# Sequence changes in a nanobody against a DUF7736 domain-containing protein

## The target surface and the starting binder

The surface covered by the binder combines helix faces with the loops between them. Greasy side chains make up much of it, with charged and polar residues among them and a flexible-looking tail at one end. It belongs to a DUF7736 domain-containing protein from the Parcubacteria group, and the sequence shown may be one domain of that protein. The binder is a nanobody, a single antibody domain that reaches its target mainly through three loops, CDR1, CDR2 and CDR3. Both sequences are numbered sequentially from their first residue.

Target sequence: MEKLFHIGDVLSVTTGYIVSSRQLDGISDIVKFMTGDNSLCRHQVPRASEECKPYLLEQYPQLRGVDASGVTSENWQKWIDEQVARFGEKLSVRPIPEERHKFRNPLDELQKLMGADKVIPISVY

Starting binder sequence: QVQLQESGGGLVAAGGSLRLSCAASGNISGIDAVGWYRQAPGKERELVASILSDGNILYADSVKGRFTISRDNAKNTVYLAMASLKPEDTAVYYCAALRLPKNEVPRIRDPFTTYWGQGTQVTVSS

Here is the predicted structure of the unmutated complex.
């Protein structure tokens, strides 16, 4: 099964920079599709994106050289238009193998991300 | 810079109800999640409920069916309605917000900054 995604969603995963016009929502959509994990919350997207990156580059080796480190909010639209001219506006994407995705509890993962080891002094009631 | 202010804590008898509020101010654009944490004496801080920007709501098993998280976008306030309170719910309750950085083109791996409120005490008497 294949699904079309905007080049900005694909390049966000392959470059590691958020260059999608929908930001994390666009990245969330592509990684939910590629992993088959519709339970992913936005805070789990970075981990799923790392799982998906090698498979997008396998599907589209021409993207390996694309670097987004110089992209800014001021030049983003011009940059994305250049990528559209080079690679097309939308790419057909296949899922990753199911065993390559780690299913994790979204509450547990959110708790870890927020640095639960940072203790605010406890007030005695 | 985001400021979070909790309110609504207090002393309540077992079986009772309270509603906590978390008012957000400052630069609140890009808040991706708001969660309620609690910390009982001698225990680690635990996430009990969270409401995500996409509308997803998460509850810890220990509060599911008794607590309800909700949001009023007009007031930039998140609520935690707590019902059927038990003595083990006694804790300081903290509001936390997870925000997408406003930097130019952020990296996927580290897109979030966390802000904490000062906490509000909830005490449930038996």
């Amino acid at each position: 099964m294949e699904k079309l995604f905007h080049i900005g969603d694909v390049l966000s995963v392959t470059t590691g920079y958020i260059v999608s016009s929908r930001q994390l929502d666009g990245i969330s959509d592509i990684v939910k599709f590629m992993t088959g994990d519709n339970s992913l919350c936005r805070h789990q997207v970075p981990r799923a994106s790392e799982e998906c990156k090698p498979y997008l580059l396998e599907q589209y080796p021409q993207l390996r050289g694309v670097d987004a480190s110089g992209v800014t909010s001021e030049n983003w639209q011009k940059w994305i238009d250049e990528q559209v001219a080079r690679f097309g506006e939308k790419l057909s994407v296949r899922p990753i193998p199911e065993e390559r995705h780690k299913f994790r509890n979204p509450l547990d993962e959110l708790q870890k991300l927020m640095g639960a080891d940072k203790v605010i002094p406890i007030s005695v009631y | 810079q985001v400021q979070l202010q909790e309110s609504g804590g207090g002393l309540v008898a077992a079986g009772g109800s309270l509603r906590l509020s978390c008012a957000a101010s400052g630069n609140i654009s890009g808040i991706d999640a708001v969660g309620w944490y609690r910390q009982a004496p001698g225990k680690e801080r635990e996430l009990v409920a969270s409401i995500l920007s996409d509308g997803n709501i998460l509850y810890a098993d220990s509060v599911k069916g008794r607590f309800t998280i909700s949001r009023d976008n007009a007031k930039n306030t998140v609520y935690l309605a707590m019902a059927s309170l038990k003595p083990e719910d006694t804790a300081v309750y903290y509001c936390a917000a997870l925000r997408l950085p406003k930097n130019e083109v952020p990296r996927i791996r580290d897109p979030f900054t966390t802000y904490w409120g000062q906490g509000t005490q909830v005490t449930v008497s038996s």

On the target, the helical part of the site includes L24, R42, H43, P46, E50, W76 and the stretch from P106 to M114. The loop part includes G16 to V19, V71 to S73 and the tail from G115 onward. All structures and binding effects described here are computed estimates, and only experiments could confirm them.

The starting binder is the first parent sequence. Its modelled placement on the target is not reliable, so its contacts cannot be assigned to individual residues.

## L58Y and L98I

This design changes L58 in CDR2 to tyrosine and L98 in CDR3 to isoleucine. Both original residues are greasy leucines, and what they touch is unknown. Introduced together into the binder, L58Y and L98I give an affinity that is predicted to be compromised. The parent sequence stays as it is. The new design also lacks a trustworthy placement, so contacts do not explain the result. One possibility is that the polar hydroxyl of tyrosine is less welcome than a purely greasy side chain, but the two mutations are not separated.

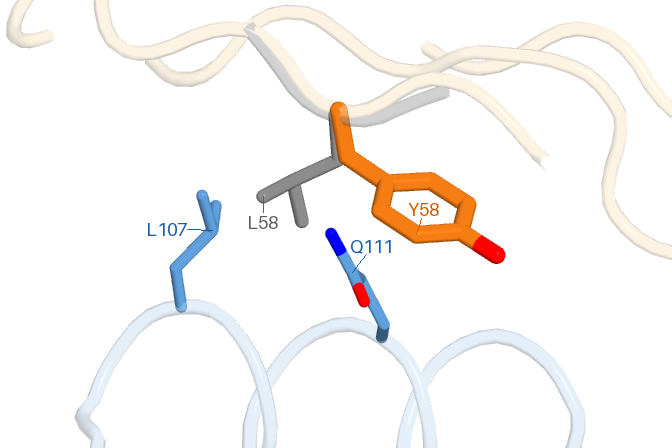
Close-up of L58Y with the old binder laid onto the new pose, showing the old side chain in gray, the new one in orange and target residues L107 and Q111 in blue. Only one of the repeated predictions is pictured each time, with dashes for its possible hydrogen bonds; the description keeps to bonds found in a majority of the models.

## N56L and V105P

Here N56 in CDR2 becomes leucine and V105 in CDR3 becomes proline. The first swap replaces a polar side chain with a greasy one, and the second puts a rigid residue into the loop. The parent's contacts at both positions remain unresolved. N56L combined with V105P is computed to be neutral for binding, and the parent sequence is retained. No dependable placement emerges, so the model cannot show whether both mutations are harmless or whether they offset each other.

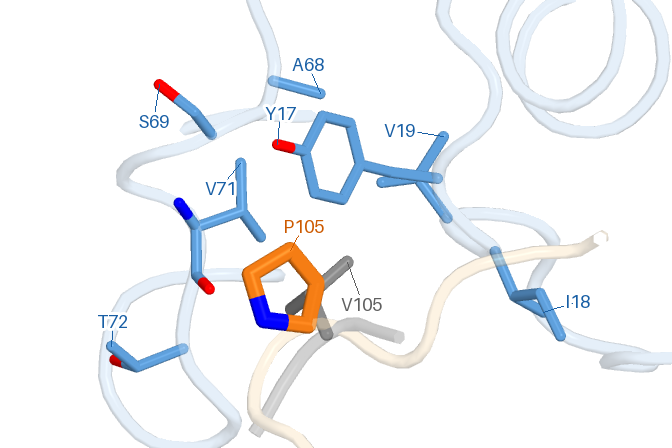
Close-up of V105P with target residues Y17, I18, V19, A68, S69, V71 and T72.

## S53Y and F112L

S53 in CDR2 becomes tyrosine, a much larger aromatic residue, while F112 in CDR3 becomes leucine, which is still greasy but has no ring. As before, the parent's contacts here are unknown. S53Y with F112L and predicted binding to the target. Direction: none. The parent sequence carries on unchanged. The placement is still uncertain, and the contacts offer no explanation. An aromatic ring added at one position and removed at the other could plausibly balance out.

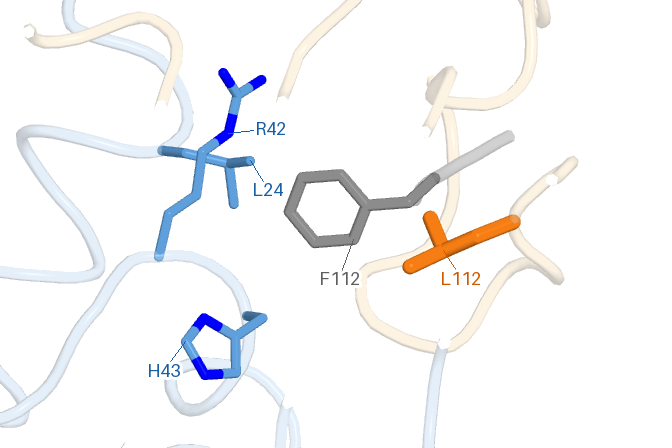
Close-up of F112L with target residues L24, R42 and H43.

## D32S and V105R

D32 in CDR1 becomes serine, which removes a negative charge, and V105 in CDR3 becomes arginine, which adds a positive one. Neither original residue has an assignable contact. Introduced as a pair, D32S and V105R give an affinity that is predicted to be compromised, so the parent sequence is kept. With no reliable placement, the cause stays open. Both mutations shift the binder's charge in the same direction, which may matter, but neither can be blamed alone.

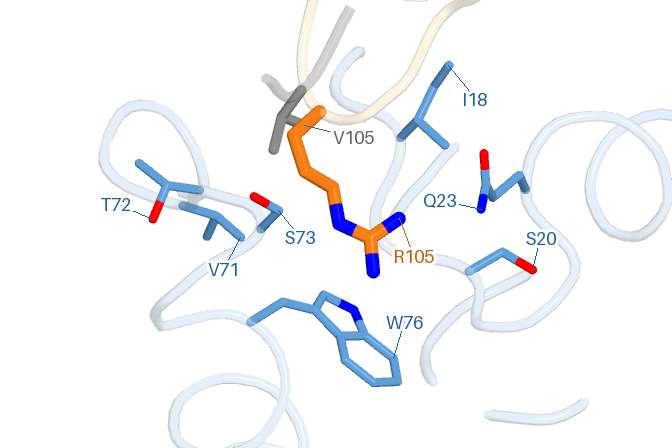
Close-up of V105R with target residues I18, S20, Q23, V71, T72, S73 and W76.

## N103G

This single mutation replaces N103 in CDR3 with glycine, removing the side chain altogether. What N103 touches in the parent cannot be determined. N103G is predicted to be strongly favorable for binding, and the mutated design becomes the new parent sequence. G103 itself makes no lasting contact with the target in this model, so the large gain does not come from a new side-chain interaction. Glycine is small and unusually flexible, and it probably helps by letting the loop adopt a better shape.

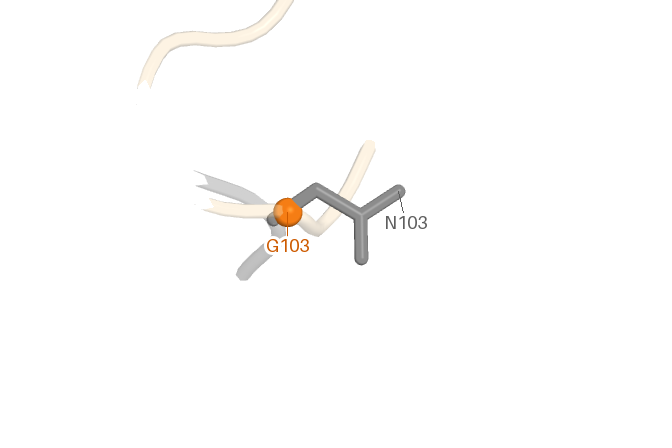
Close-up of N103G, where no target residue is close enough to be drawn.

## P106I and T114A

Two further CDR3 positions change together. In the parent, P106 rests against target I18 and shares a backbone-to-backbone hydrogen bond with it, while T114 lies against target M114. The mutations give isoleucine at 106 and alanine at 114. P106I with T114A and predicted binding to the target. Direction: upward. The pair is carried forward.

Both new residues keep the contacts of the old ones. Elsewhere, binder residues I108, P111 and F112 gain contacts with target Y17, P46 and L24 respectively, while A33 loses L110, Y37 loses Q111 and I108 loses S49. Greasier side chains probably suit these greasy neighbors, though the gain cannot be divided between the two mutations.

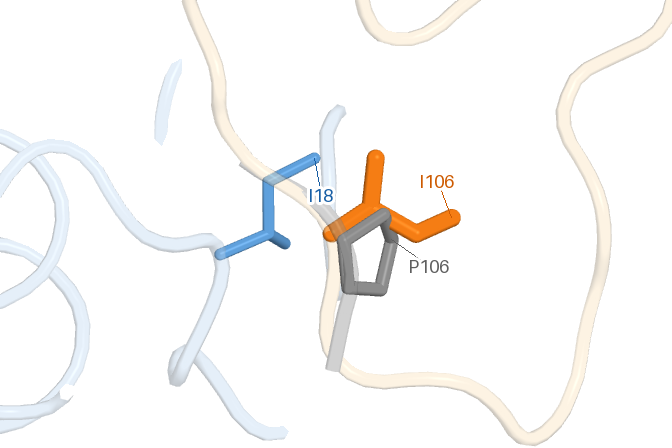
Close-up of P106I with target residue I18.

## E104M

E104, in CDR3, carries a negative charge and has no lasting contact with the target in the parent. The mutation replaces it with methionine, which is long, greasy and uncharged. Introduced into the binder, E104M gives an affinity that is predicted to be improved, and it joins the parent sequence. M104 now lies against target W76, and binder R107 gains a hydrogen bond to target Y17. The benefit may come from the greasy contact or simply from losing the negative charge; this mutation alone cannot distinguish them.

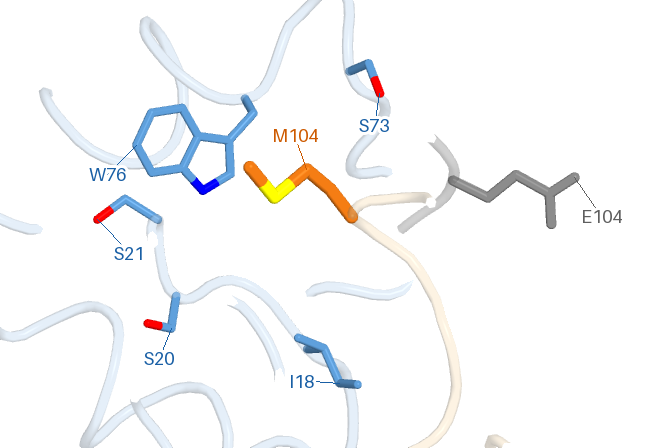
Close-up of E104M with the old binder laid onto the new pose and target residues I18, S20, S21, S73 and W76.

## N56E

N56 in CDR2 makes only a marginal contact with target C41. Glutamate is slightly longer and brings a negative charge. N56E is predicted to be unfavorable for binding, and the parent sequence keeps its asparagine. E56 has the same marginal contact with C41, while D32 in CDR1 loses its contact with target R42. The added charge finds no partner on the target, which may be why it costs more than it gives.

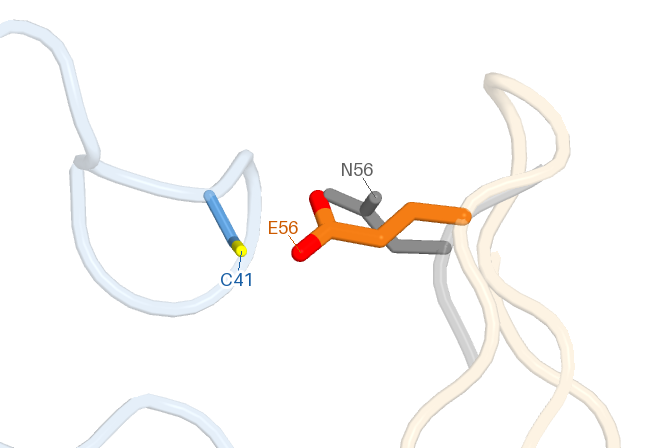
Close-up of N56E with target residue C41.

## S50P and Y115L

S50 in CDR2 just grazes target L110, and Y115 at the end of CDR3 just grazes target M114. They become proline and leucine. S50P with Y115L and predicted binding to the target. Direction: none. The parent sequence is unchanged.

P50 sits more firmly against L107 and L110, while L115 touches M114 as lightly as before. In CDR2, L52 reaches target P106, and S53 contacts R42 and hydrogen-bonds to its backbone. Against this, L47 loses a backbone hydrogen bond to Q111, and L58 loses P106. Gains and losses appear to cancel.

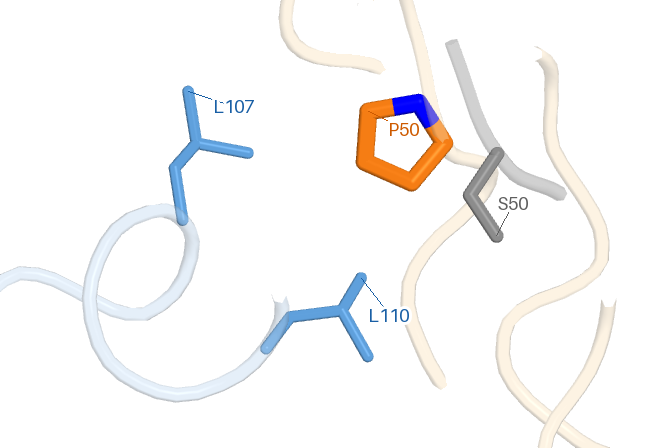
Close-up of S50P with target residues L107 and L110.

## L100R

L100 in CDR3 lies against target L24, one greasy side chain on another. The mutation puts a long, positively charged arginine there. Introduced into the binder, L100R gives an affinity that is predicted to be severely compromised, and L100 stays in the parent sequence. R100 still contacts L24, so contact alone is not enough. I108 also loses S12 and Y17, and D32 loses R42, while D54 gains R42 and I108 gains S49. The likely problem is a charge held against a greasy surface.

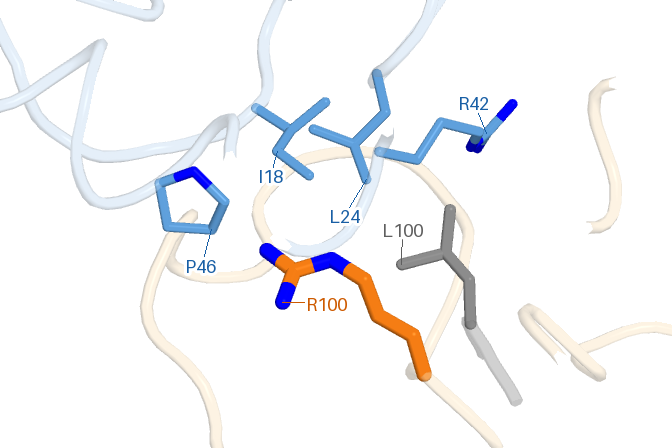
Close-up of L100R with target residues I18, L24, R42 and P46.

## R107V and P111F

In CDR3, R107 contacts target Y17 and hydrogen-bonds to it, and P111 lies against target P46. They become valine, which is smaller and uncharged, and phenylalanine, which is larger and aromatic. R107V combined with P111F is computed to be strongly unfavorable for binding, so the parent sequence is retained. V107 still touches Y17 but has lost the hydrogen bond. F111 reaches both L24 and P46, yet F112 gives up L24 and I108 gives up I18. The lost hydrogen bond and the crowding by the larger ring are both plausible causes, and the pair does not separate them.

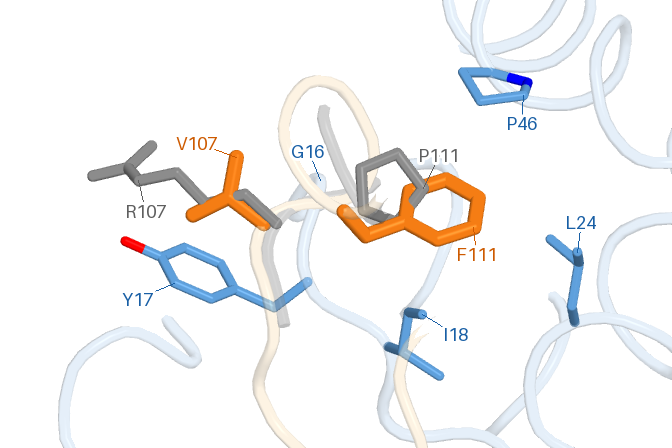
Close-up of R107V and P111F with target residues G16, Y17, I18, L24 and P46.

## M104K

M104, in CDR3, lies against target W76. Lysine has a similar length but ends in a positive charge. M104K and predicted binding to the target. Direction: none. The parent sequence keeps methionine. K104 makes no lasting contact, so losing W76 carries no visible penalty. Since methionine and lysine perform alike here and glutamate does worse, the absence of a negative charge probably matters more than the contact with W76.

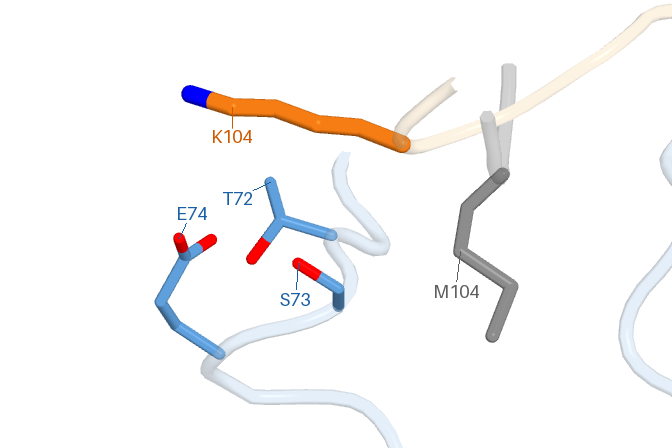
Close-up of M104K with the old binder laid onto the new pose and target residues T72, S73 and E74.

## R99V and P111A

R99 in CDR3 has no lasting contact with the target, whereas P111 lies against target P46. The mutations give valine at 99 and alanine at 111. Introduced together, R99V and P111A give an affinity that is predicted to be improved, and both enter the parent sequence. V99 still touches nothing consistently, and A111 swaps P46 for a faint contact with I18. I108 loses S12 and I18, while L98 gains target L113 and F112 gains R42. Smaller side chains may let neighboring residues settle better, but the two mutations share the credit.

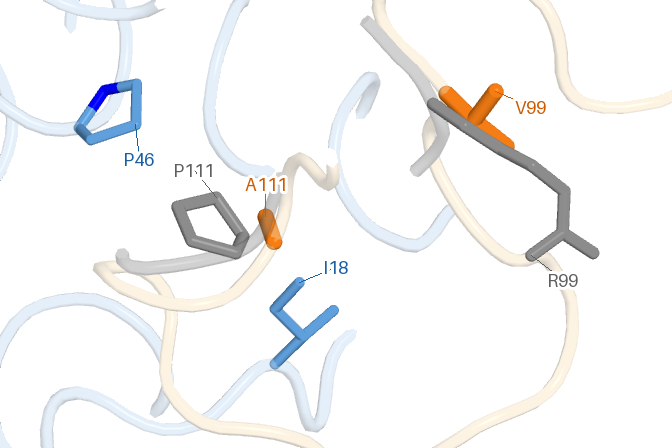
Close-up of R99V and P111A with target residues I18 and P46.

## V34I and Y59W

V34 in CDR1 has no lasting target contact, and Y59 in CDR2 only skims target L107. They become isoleucine and tryptophan, both larger and greasy. V34I combined with Y59W is predicted to be favorable for binding, and the pair is carried forward. I34 still makes no contact, and W59 touches L107 as lightly as before. The changes appear elsewhere: A33 gains target L110, E44 gains D117 and R45 gains A116, while L58 loses L107. The added bulk may act indirectly by supporting neighboring parts of the binder, and the contacts do not say which mutation matters.

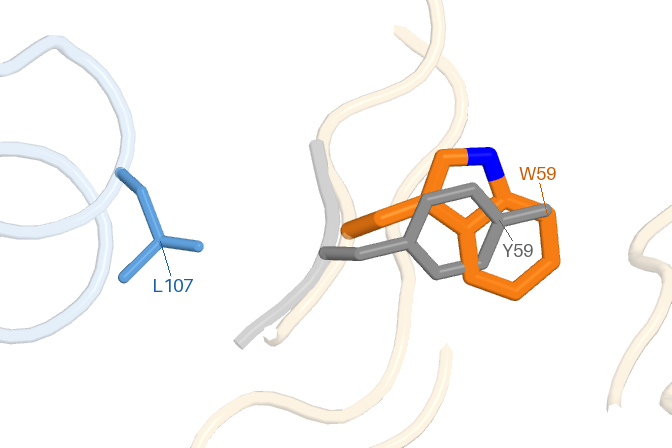
Close-up of Y59W with target residue L107.

## R109Q

R109 in CDR3 makes a slight contact with target E50. Glutamine is shorter and uncharged but can still form hydrogen bonds. R109Q and predicted binding to the target. Direction: none. The parent sequence keeps arginine. The side chain of Q109 hydrogen-bonds to E50 and to the backbone of P46, while I108 loses Y17. The new hydrogen bonds may be offset by the loss of a positive charge near the negative E50.

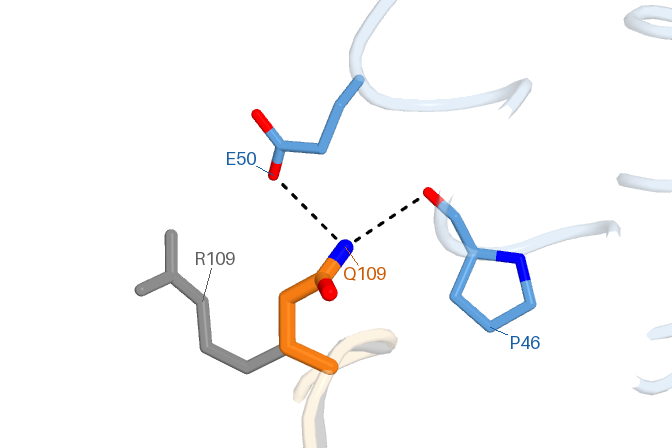
Close-up of R109Q with target residues P46 and E50.

## The overall best design

The best design is the parent sequence that carries V34I, Y59W, R99V, N103G, E104M, P106I, P111A and T114A. Its predicted binding is far better than that of the starting binder, and its modelled placement is now confident.

Final binder sequence: QVQLQESGGGLVAAGGSLRLSCAASGNISGIDAIGWYRQAPGKERELVASILSDGNILWADSVKGRFTISRDNAKNTVYLAMASLKPEDTAVYYCAALVLPKGMVIRIRDAFTAYWGQGTQVTVSS

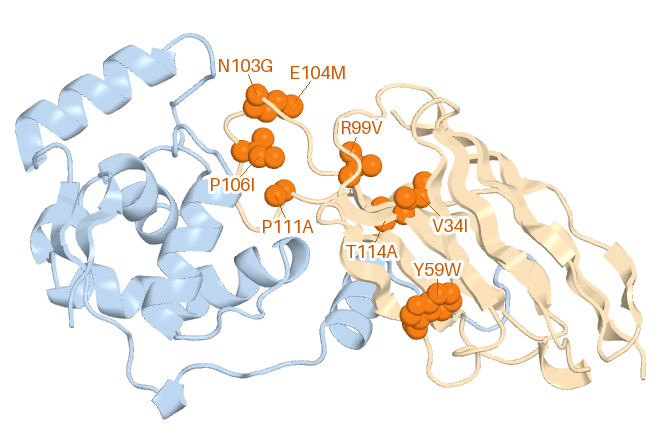
The whole final complex, with the target in pale blue, the binder in pale orange and the side chains that differ from the start as orange spheres.

## What this target wants from a binder

The predictions favor a CDR3 that is mostly greasy and shaped to follow the target. L100 should stay greasy against L24, since arginine there is strongly unfavorable on its own. Glycine at 103 gives a large gain on its own, and in the final model its backbone hydrogen-bonds to Q23. I106 and I108 combine greasy contacts with backbone hydrogen bonds to I18 and G16. F112 covers L24, R42, H43 and P46, although leucine there, tested alongside S53Y, makes no predicted difference in the unplaced starting binder.

Polar groups help where they have a partner. R107 hydrogen-bonds to Y17, and D32 forms a salt bridge with R42; replacing either coincides with a loss, but always beside a second mutation. At 109, arginine and glutamine serve equally well.

The target's final helix and tail favor greasy neighbors: A33, L47, L58 and L98 line the helix, and A114 and W116 meet M114. Position 111 accepts a small alanine in a favorable pair, whereas phenylalanine appears in a strongly unfavorable one.

The clearest things to avoid are a positive charge at 100 and a negative charge at 56 or 104. At 104, methionine and lysine are equally acceptable, so contact with W76 looks optional.